Target, large ribosomal subunit protein eL30 from Thermococcus celer: MVDFAFELRKAQDTGKIVMGARKSIQYAKMGGAKLIIVARNARPDIKEDIEYYARLSGIPVYEFEGTSVELGTLLGRPHTVSALAVVDPGESRILALGGKE

Starting binder, a 117-residue nanobody (VHH): QLQLVESGGGLVQAGGSMRLSCAASGFSDLVAVGWHRQAPGKQRELVAKIVDGEISYDDSVKGRFTISRDNTKNTVYLQMNSLKVEDTAVYYCAAAVRRGSSADLYWGQGTQVTVSS

The two are predicted to dock like this:
């Protein structure tokens, strides 16, 4: 069982996470991310772009069950985070969220 | 309606070269295309892609493989140089098409590439 909040924070502390919808889309296009996480309430066009570009690369996309406000809070940010890319999971088990499909 | 057909696979010695072709038909816009491969007992993995004109490669093939596209023929190519035994796999052409909040992924039938030592 993966504790999302714990593993996300561990990836942030011991690995590399890139925050933001625009940056996440760029990582989906060009590669280099191992997982992309989107907030449940991310704008539909953002979700569509991420799904579209990540699909060809085989990058899993995980929909966080909370809002962009909650995701920002988990990351220690004073603003919303609609999407983020996990470039390096570090010591975390965050990649377990990226099922095979 | 939408179809991808690979060709050009076969047997080659290590260190050799091979060019794969993928003919695409029925696609109104071929914006996101690429090559994947699946070695025996392994998961299918991305090898190379062209998305919005931007090219990227898996680290294991950088400098050895080149993806290209002939826009007039709606054909995608994979030039494979300095082939290694570990490149042995079925190579699949793939294209992503937008479908609302998700995307459909279309695959060809695959072409076998076998690299012998």
């Amino acid at each position: 069982m993966v504790d999302f909040a714990f593993e996300l924070r561990k990836a942030q502390d011991t690995g590399k996470i890139v925050m933001g919808a625009r940056k996440s889309i760029q990582y989906a296009k060009m590669g280099g991310a191992k997982l992309i996480i989107v907030a449940r309430n991310a704008r539909p066009d953002i979700k569509e772009d991420i799904e579209y570009y990540a699909r060809l690369s085989g990058i899993p996309v995980y929909e966080f069950e909370g809002t962009s406000v909650e995701l920002g809070t988990l990351l220690g940010r004073p603003h919303t985070v609609s999407a983020l890319a996990v470039v390096d999971p570090g010591e975390s088990r965050i990649l377990a969220l990226g099922g095979k499909e | 309606q939408l179809q991808l057909v690979e060709s050009g696979g076969g047997l080659v010695q290590a260190g050799g070269s091979m060019r794969l072709s993928c003919a695409a038909s029925g696609f109104s816009d071929l914006v996101a295309v690429g090559w994947h491969r699946q070695a025996p007992g392994k998961q299918r993995e991305l090898v190379a892609k062209i998305v919005d004109g931007e090219i990227s490669y898996d680290d294991s093939v950088k400098g050895r493989f080149t993806i290209s596209r002939d826009n007039t023929k709606n054909t995608v190519y994979l030039q494979m140089n300095s082939l290694k035994v570990e490149d042995t796999a079925v190579y699949y052409c793939a294209a992503a098409v937008r479908r609302g909040s998700s995307a459909d992924l279309y695959w060809g039938q695959g072409t076998q590439v076998t690299v012998s030592s």

The site examined was mostly helical, comprising target K29, M30, K47, E48, D49, E51, Y52, Y53, R55, L56 and S57, together with the loop residue G31. Numbering is sequential along each chain and follows no antibody scheme; residues belong to the binder unless attributed to the target. All structures and binding outcomes were computed, and none was measured. Each candidate was compared with its parent sequence, the best design up to that point.

The first candidate carried S101T in CDR3. The starting binder could not be placed reliably on the target, so S101 had no assignable contacts. Predicted binding after the change was essentially unchanged. Adding a methyl group left the placement just as uncertain, and the parent sequence was kept.

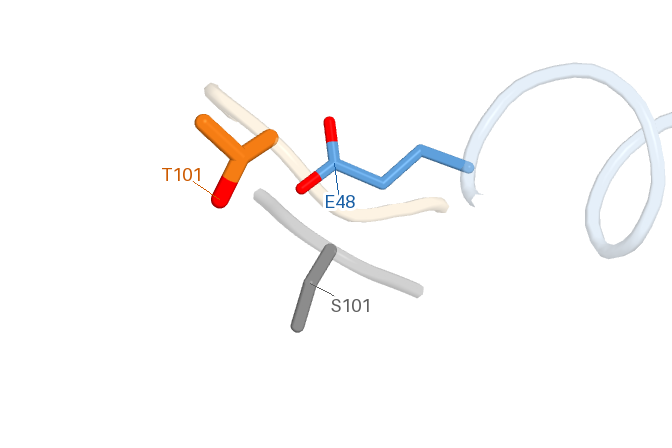
S101T near target E48, with the parent binder overlaid on the new pose; the old side chain is gray, the new one orange and target residues blue. These views use one predicted model apiece and draw its polar contacts as dashes; the text counts only contacts that most of the models share.

R98F and S101N were made together in CDR3, again at positions without defined contacts. With this pair included, the binder was judged likely to underperform the parent sequence in predicted binding. No dependable pose emerged to explain the result, and neither change was retained.

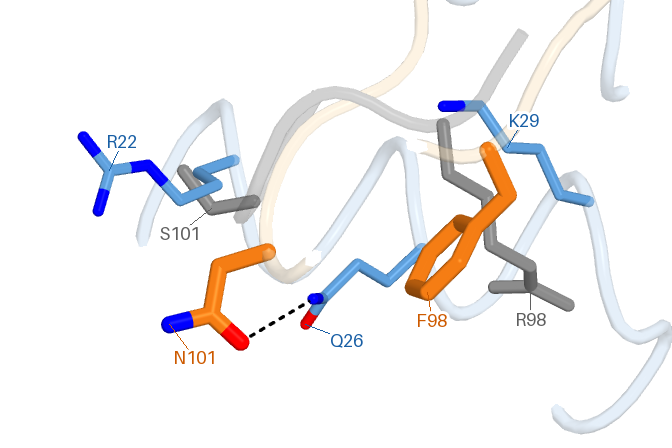
R98F and S101N with target R22, Q26 and K29, the parent binder overlaid on the new pose.

S101G removed the side chain of the same serine, whose partners were still unknown. Computed binding strength for this variant was higher than for the parent sequence. The complex could now be modelled with some confidence, and G101 grazed target E48. So light a contact was unlikely to account for the gain; in this background, glycine may have let CDR3 bend into a shape that suited the site. This candidate became the parent sequence.

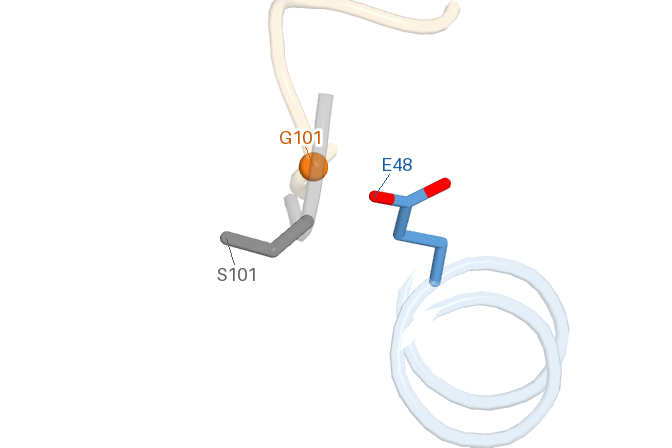
S101G beside target E48.

V31W replaced a CDR1 valine that rested against target Y52. Predicted binding after the change was greatly reduced. The binder no longer had a well-defined position, possibly because the indole was too large for the space beside the target tyrosine. Valine was kept.

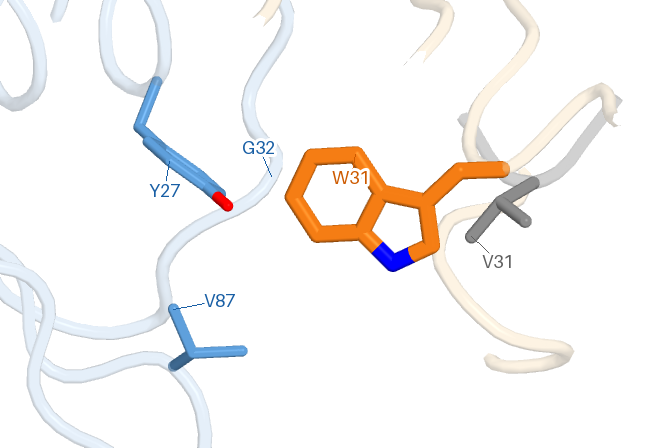
V31W with target Y27, G32 and V87, the parent binder overlaid on the new pose.

D52W and S56M were combined in CDR2, where D52 formed a salt bridge with target K29 and S56 lightly touched target M30. With both included, the binder was expected to fall far short of the parent sequence. Its placement became unreliable, and the pair was discarded. Loss of the charge pair was a plausible cause, although the two changes were not separated.

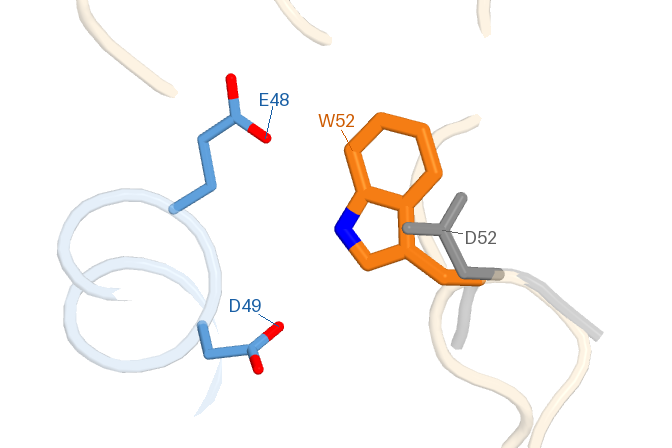
D52W with target E48 and D49, the parent binder overlaid on the new pose.

The next candidate combined D52Q with S102H and L105G in CDR3. D52 had paired with target K29, S102 had no consistent partner, and L105 had lain against target R55 and L56. Modelled binding strength was far lower than for the parent sequence. No trustworthy pose remained, and the set was dropped. Removing a negative charge and a nonpolar side chain may have loosened two separate anchors, but no single change could be blamed.

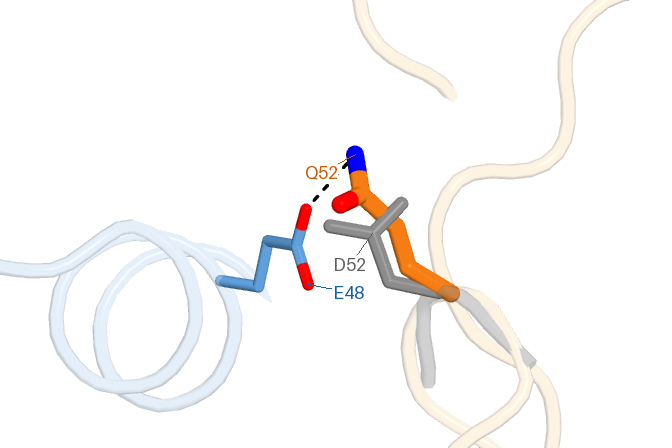
D52Q near target E48, the parent binder overlaid on the new pose.

R98Y and G101Y put two tyrosines into CDR3. R98 had formed a salt bridge with target D49 while leaning on target Y52, and G101 had brushed target E48. Predicted binding after these changes fell sharply. The pose became uncertain, and neither was kept. Tyrosine could not supply the charge of arginine, and a ring at position 101 may also have crowded the loop.

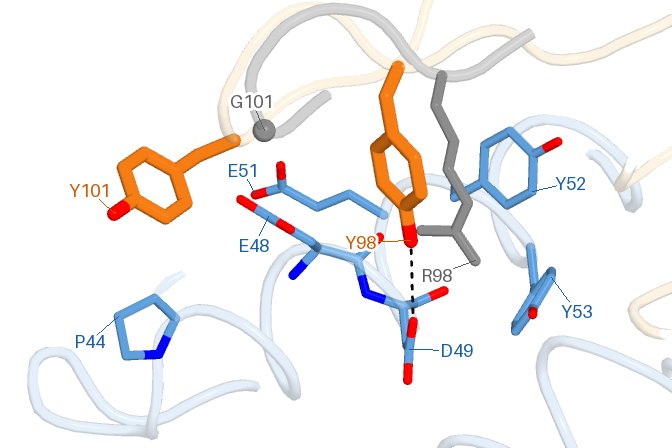
R98Y and G101Y among target P44, E48, D49, E51, Y52 and Y53.

K49Y altered a CDR2 lysine that hydrogen-bonded to target S57 and the backbone of target K29, and also lay against target M30 and L56. With this change alone, the binder was predicted to underperform the parent sequence by a wide margin. It could no longer be positioned reliably. Lysine probably suited this spot because its flexible chain could run along nonpolar groups while its amine reached oxygen acceptors, a combination that a rigid ring would struggle to reproduce. K49 was retained.

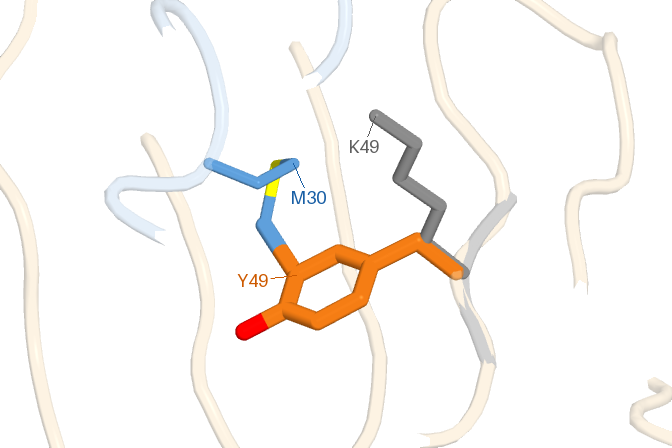
K49Y near target M30, the parent binder overlaid on the new pose.

A103E replaced a CDR3 alanine that sat against target Y52 and R55 and hydrogen-bonded to that arginine through its own backbone. Computed binding strength was much lower than for the parent sequence. Although a glutamate near an arginine might have formed a salt bridge, no reliable complex was obtained. The position may have been too confined for a longer, charged side chain, and alanine was kept.

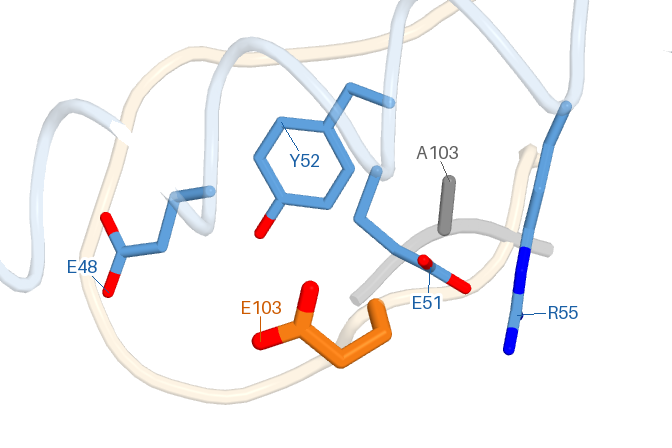
A103E with target E48, E51, Y52 and R55.

A32V in CDR1 was combined with A96P and G101S in CDR3. Both alanines had touched target Y52, A96 also through a backbone hydrogen bond, while G101 had made marginal contact with target E48. Predicted binding after these changes was greatly improved. V32 reached across target Y52, Y53 and L56, P96 stayed against target Y52 without the hydrogen bond, and S101 skimmed target K47, E48 and E51. Elsewhere, K49 gained a hydrogen bond to the backbone of target M30 and V51 met that methionine, while V31 lost contact with target Y52 and A103 stopped packing against target R55.

Valine may have filled the nonpolar patch more fully, and proline may have stiffened CDR3 in a suitable shape, but neither was tested alone. The return of serine showed that glycine at 101 was dispensable in this setting. All three changes entered the parent sequence.

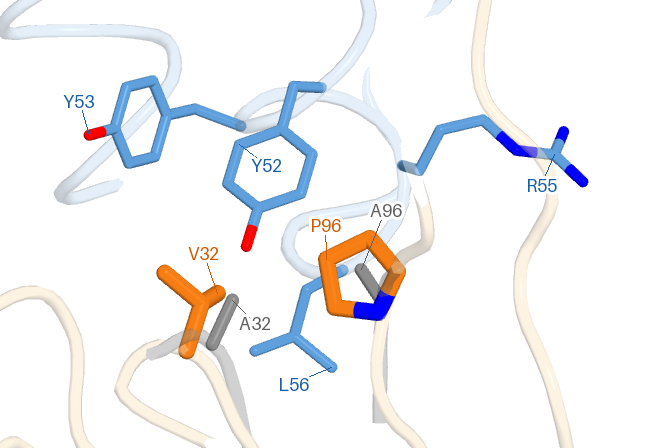
A32V and A96P with target Y52, Y53, R55 and L56.

D52M, G100M and L105Y were then made together. D52 now paired with target K29 and both hydrogen-bonded to and rested on target Y53; G100 grazed target E48, and L105 lay against target R55 and L56. With this set included, the binder was expected to perform far below the parent sequence. The pose became indeterminate, and the set was rejected. As in the earlier replacements of D52, loss of its carboxylate offered an explanation, but the accompanying changes could also have contributed.

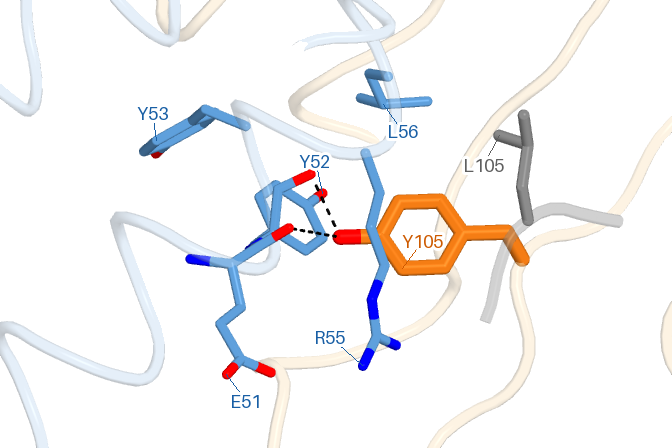
L105Y with target E51, Y52, Y53, R55 and L56.

S102G removed a CDR3 side chain in slight contact with target E51. Predicted binding strength seemed level with the parent sequence. G102 kept the light contact, suggesting that the serine hydroxyl contributed little. Framework L46 gained contact with target L56, and V51 lost contact with target M30. The parent sequence was left as it was.

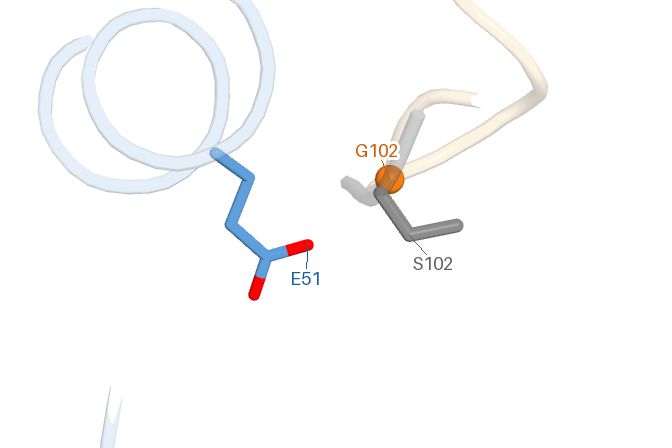
S102G beside target E51.

S102G was next paired with V31N in CDR1. In the parent sequence, V31 had no persistent target contact and S102 only brushed target E51. Modelled binding after the two changes was improved. N31 likewise had no steady partner, and G102 still brushed target E51, so the contacts did not explain the gain. Because S102G alone had been neutral, the result pointed to V31N, by itself or together with the glycine. Both were carried forward.

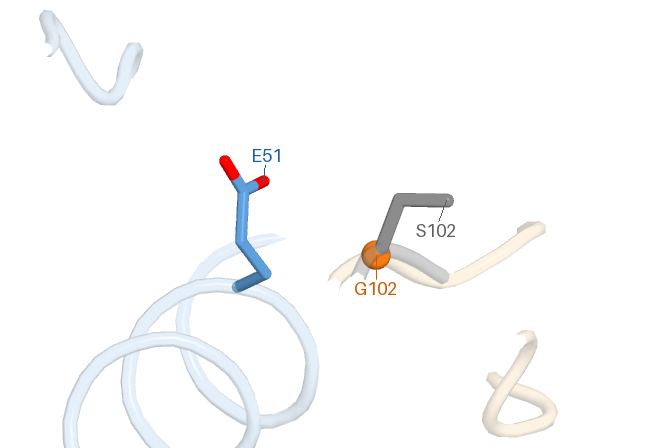
S102G, in the candidate also carrying V31N, beside target E51.

G34F in CDR1 was combined with A94V and D104W in CDR3. G34 and A94 had only just reached target L56, and D104 had grazed target R55. With these included, the binder was predicted to underperform the parent sequence severely. F34 pressed against target L56, but V94 and W104 made no lasting contact, and V32 lost its packing with target Y52, Y53 and L56. New contacts did not compensate: P96 met target L56, E54 hydrogen-bonded to target Q26, and R98 hydrogen-bonded to the backbone of target E48. The added bulk may have pushed V32 off its patch, and the set was not retained.

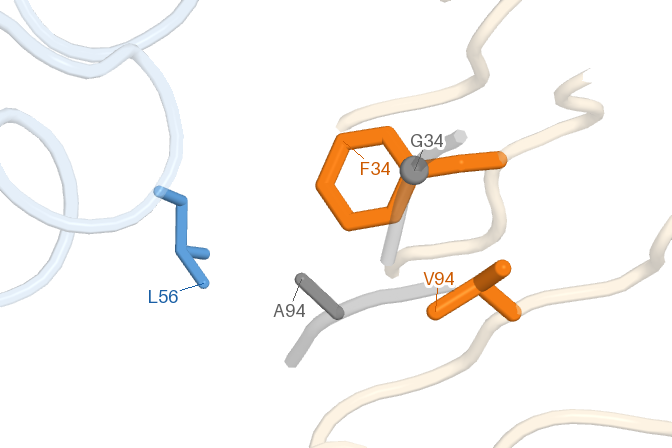
G34F and A94V near target L56.

A103S added a hydroxyl to the alanine that touched target Y52 and made a backbone hydrogen bond to target R55. Computed binding strength appeared similar to that of the parent sequence. S103 preserved both interactions, while L46 gained contact with target L56 and R98 gained a salt bridge with target E48. Taken with A103E, this suggested that a small polar group was tolerated where a longer, charged one was not. Alanine was kept.

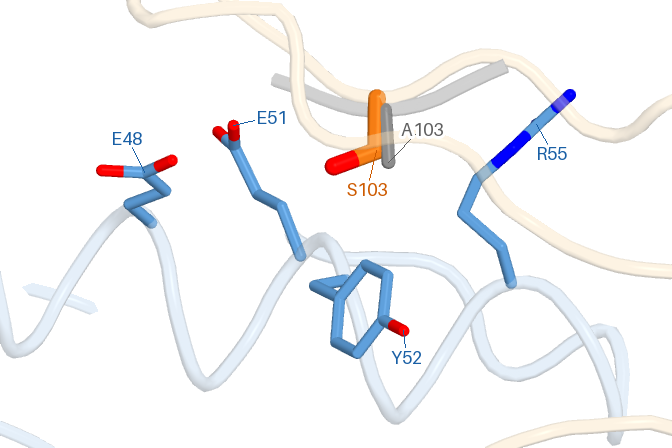
A103S with target E48, E51, Y52 and R55.

G100H replaced a CDR3 glycine in faint contact with target E48. Predicted binding after the change was slightly reduced. H100 found no regular partner, so it may have restricted the loop without adding an interaction in return. The change was not adopted.

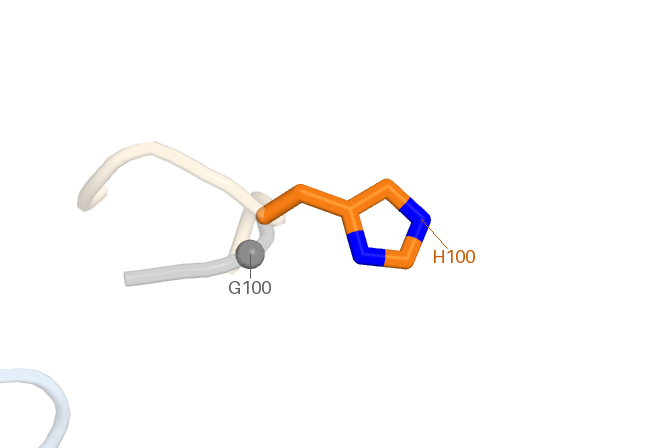
G100H, with no target residue close enough to be drawn.

V51Y altered a CDR2 valine seated against target K29 and Y53. With this change included, the binder was expected to underperform the parent sequence. Y51 lay against target K29 and M30 and no longer against target Y53. In the framework, H36 lost both its packing with target L56 and its hydrogen bond to that residue's backbone, and L46 moved from target S57 to target L56. The larger ring probably shifted the binder enough to disturb contacts beyond CDR2, and valine was kept.

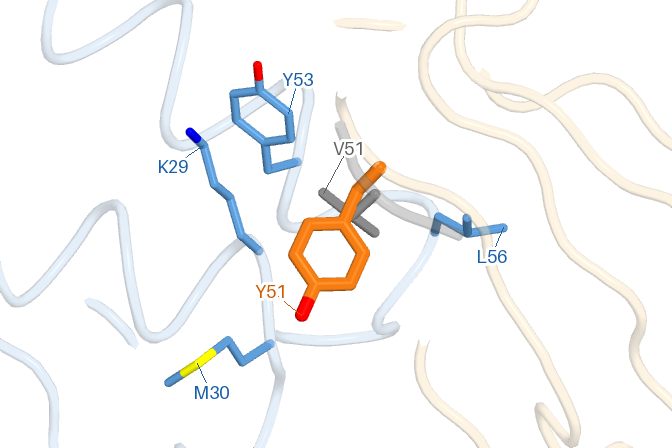
V51Y with target K29, M30, Y53 and L56.

P96W replaced the CDR3 proline that rested on target Y52. Modelled binding strength was far lower than for the parent sequence. The binder had no dependable placement, and the change was discarded. Alanine and proline had both been accommodated here, so tryptophan was probably too large, although lost backbone rigidity may also have mattered.

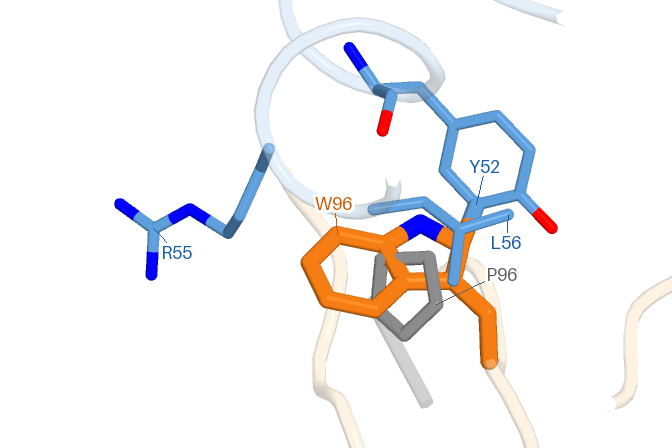
P96W with target Y52, R55 and L56.

D29I replaced a CDR1 aspartate that lightly touched target Y52. Predicted binding after the change was about the same. I29 made no sustained contact, consistent with a position at the rim of the interface. L46 gained contact with target L56, and K49 lost its hydrogen bond to the backbone of target M30. The parent sequence was retained.

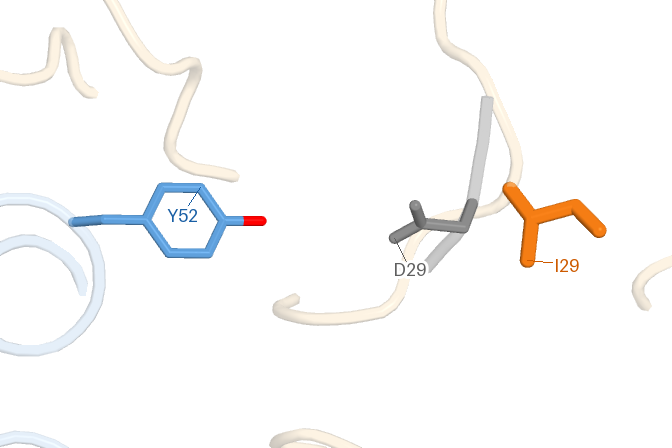
D29I near target Y52.

The best design overall was the candidate that added V31N and S102G to A32V and A96P, with position 101 back at its original serine. It was predicted to bind far better than the starting nanobody, and its interface was modelled with moderate confidence.

Final binder: QLQLVESGGGLVQAGGSMRLSCAASGFSDLNVVGWHRQAPGKQRELVAKIVDGEISYDDSVKGRFTISRDNTKNTVYLQMNSLKVEDTAVYYCAAPVRRGSGADLYWGQGTQVTVSS

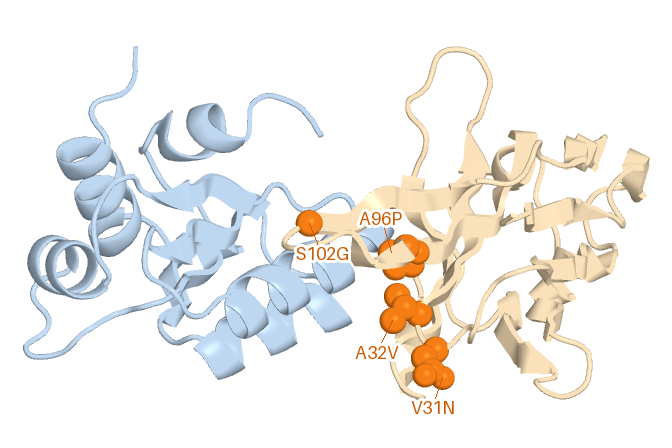
The whole final complex, with the target pale blue, the binder pale orange and the side chains that differ from the start shown as orange spheres.

Taken together, the predictions favored compact nonpolar side chains around target Y52, Y53 and L56. V32 spanned that patch, P96 rested on target Y52, V51 met target K29 and Y53, and L105 covered target R55 and L56. Position 103 suited a small residue, alanine or serine, that could sit against target Y52 while its backbone hydrogen-bonded to target R55. Framework H36 and L46 extended the interface over target L56 and S57.

Around this center, the models favored lysine at 49 for its hydrogen bonds to target S57 and the backbone of target K29 and M30. They also supported an acid at 52 opposite target K29 and arginine at 98 opposite target D49, although these two were only ever replaced alongside other changes. Rim positions 29 and 102 tolerated the single changes tried, and asparagine at 31 was favored in the presence of G102 despite lacking a steady contact. The predictions argued against large aromatic side chains at 31, 49, 51 and 96, against glutamate at 103, and against combinations that removed a salt bridge or lifted V32 from the target's tyrosines.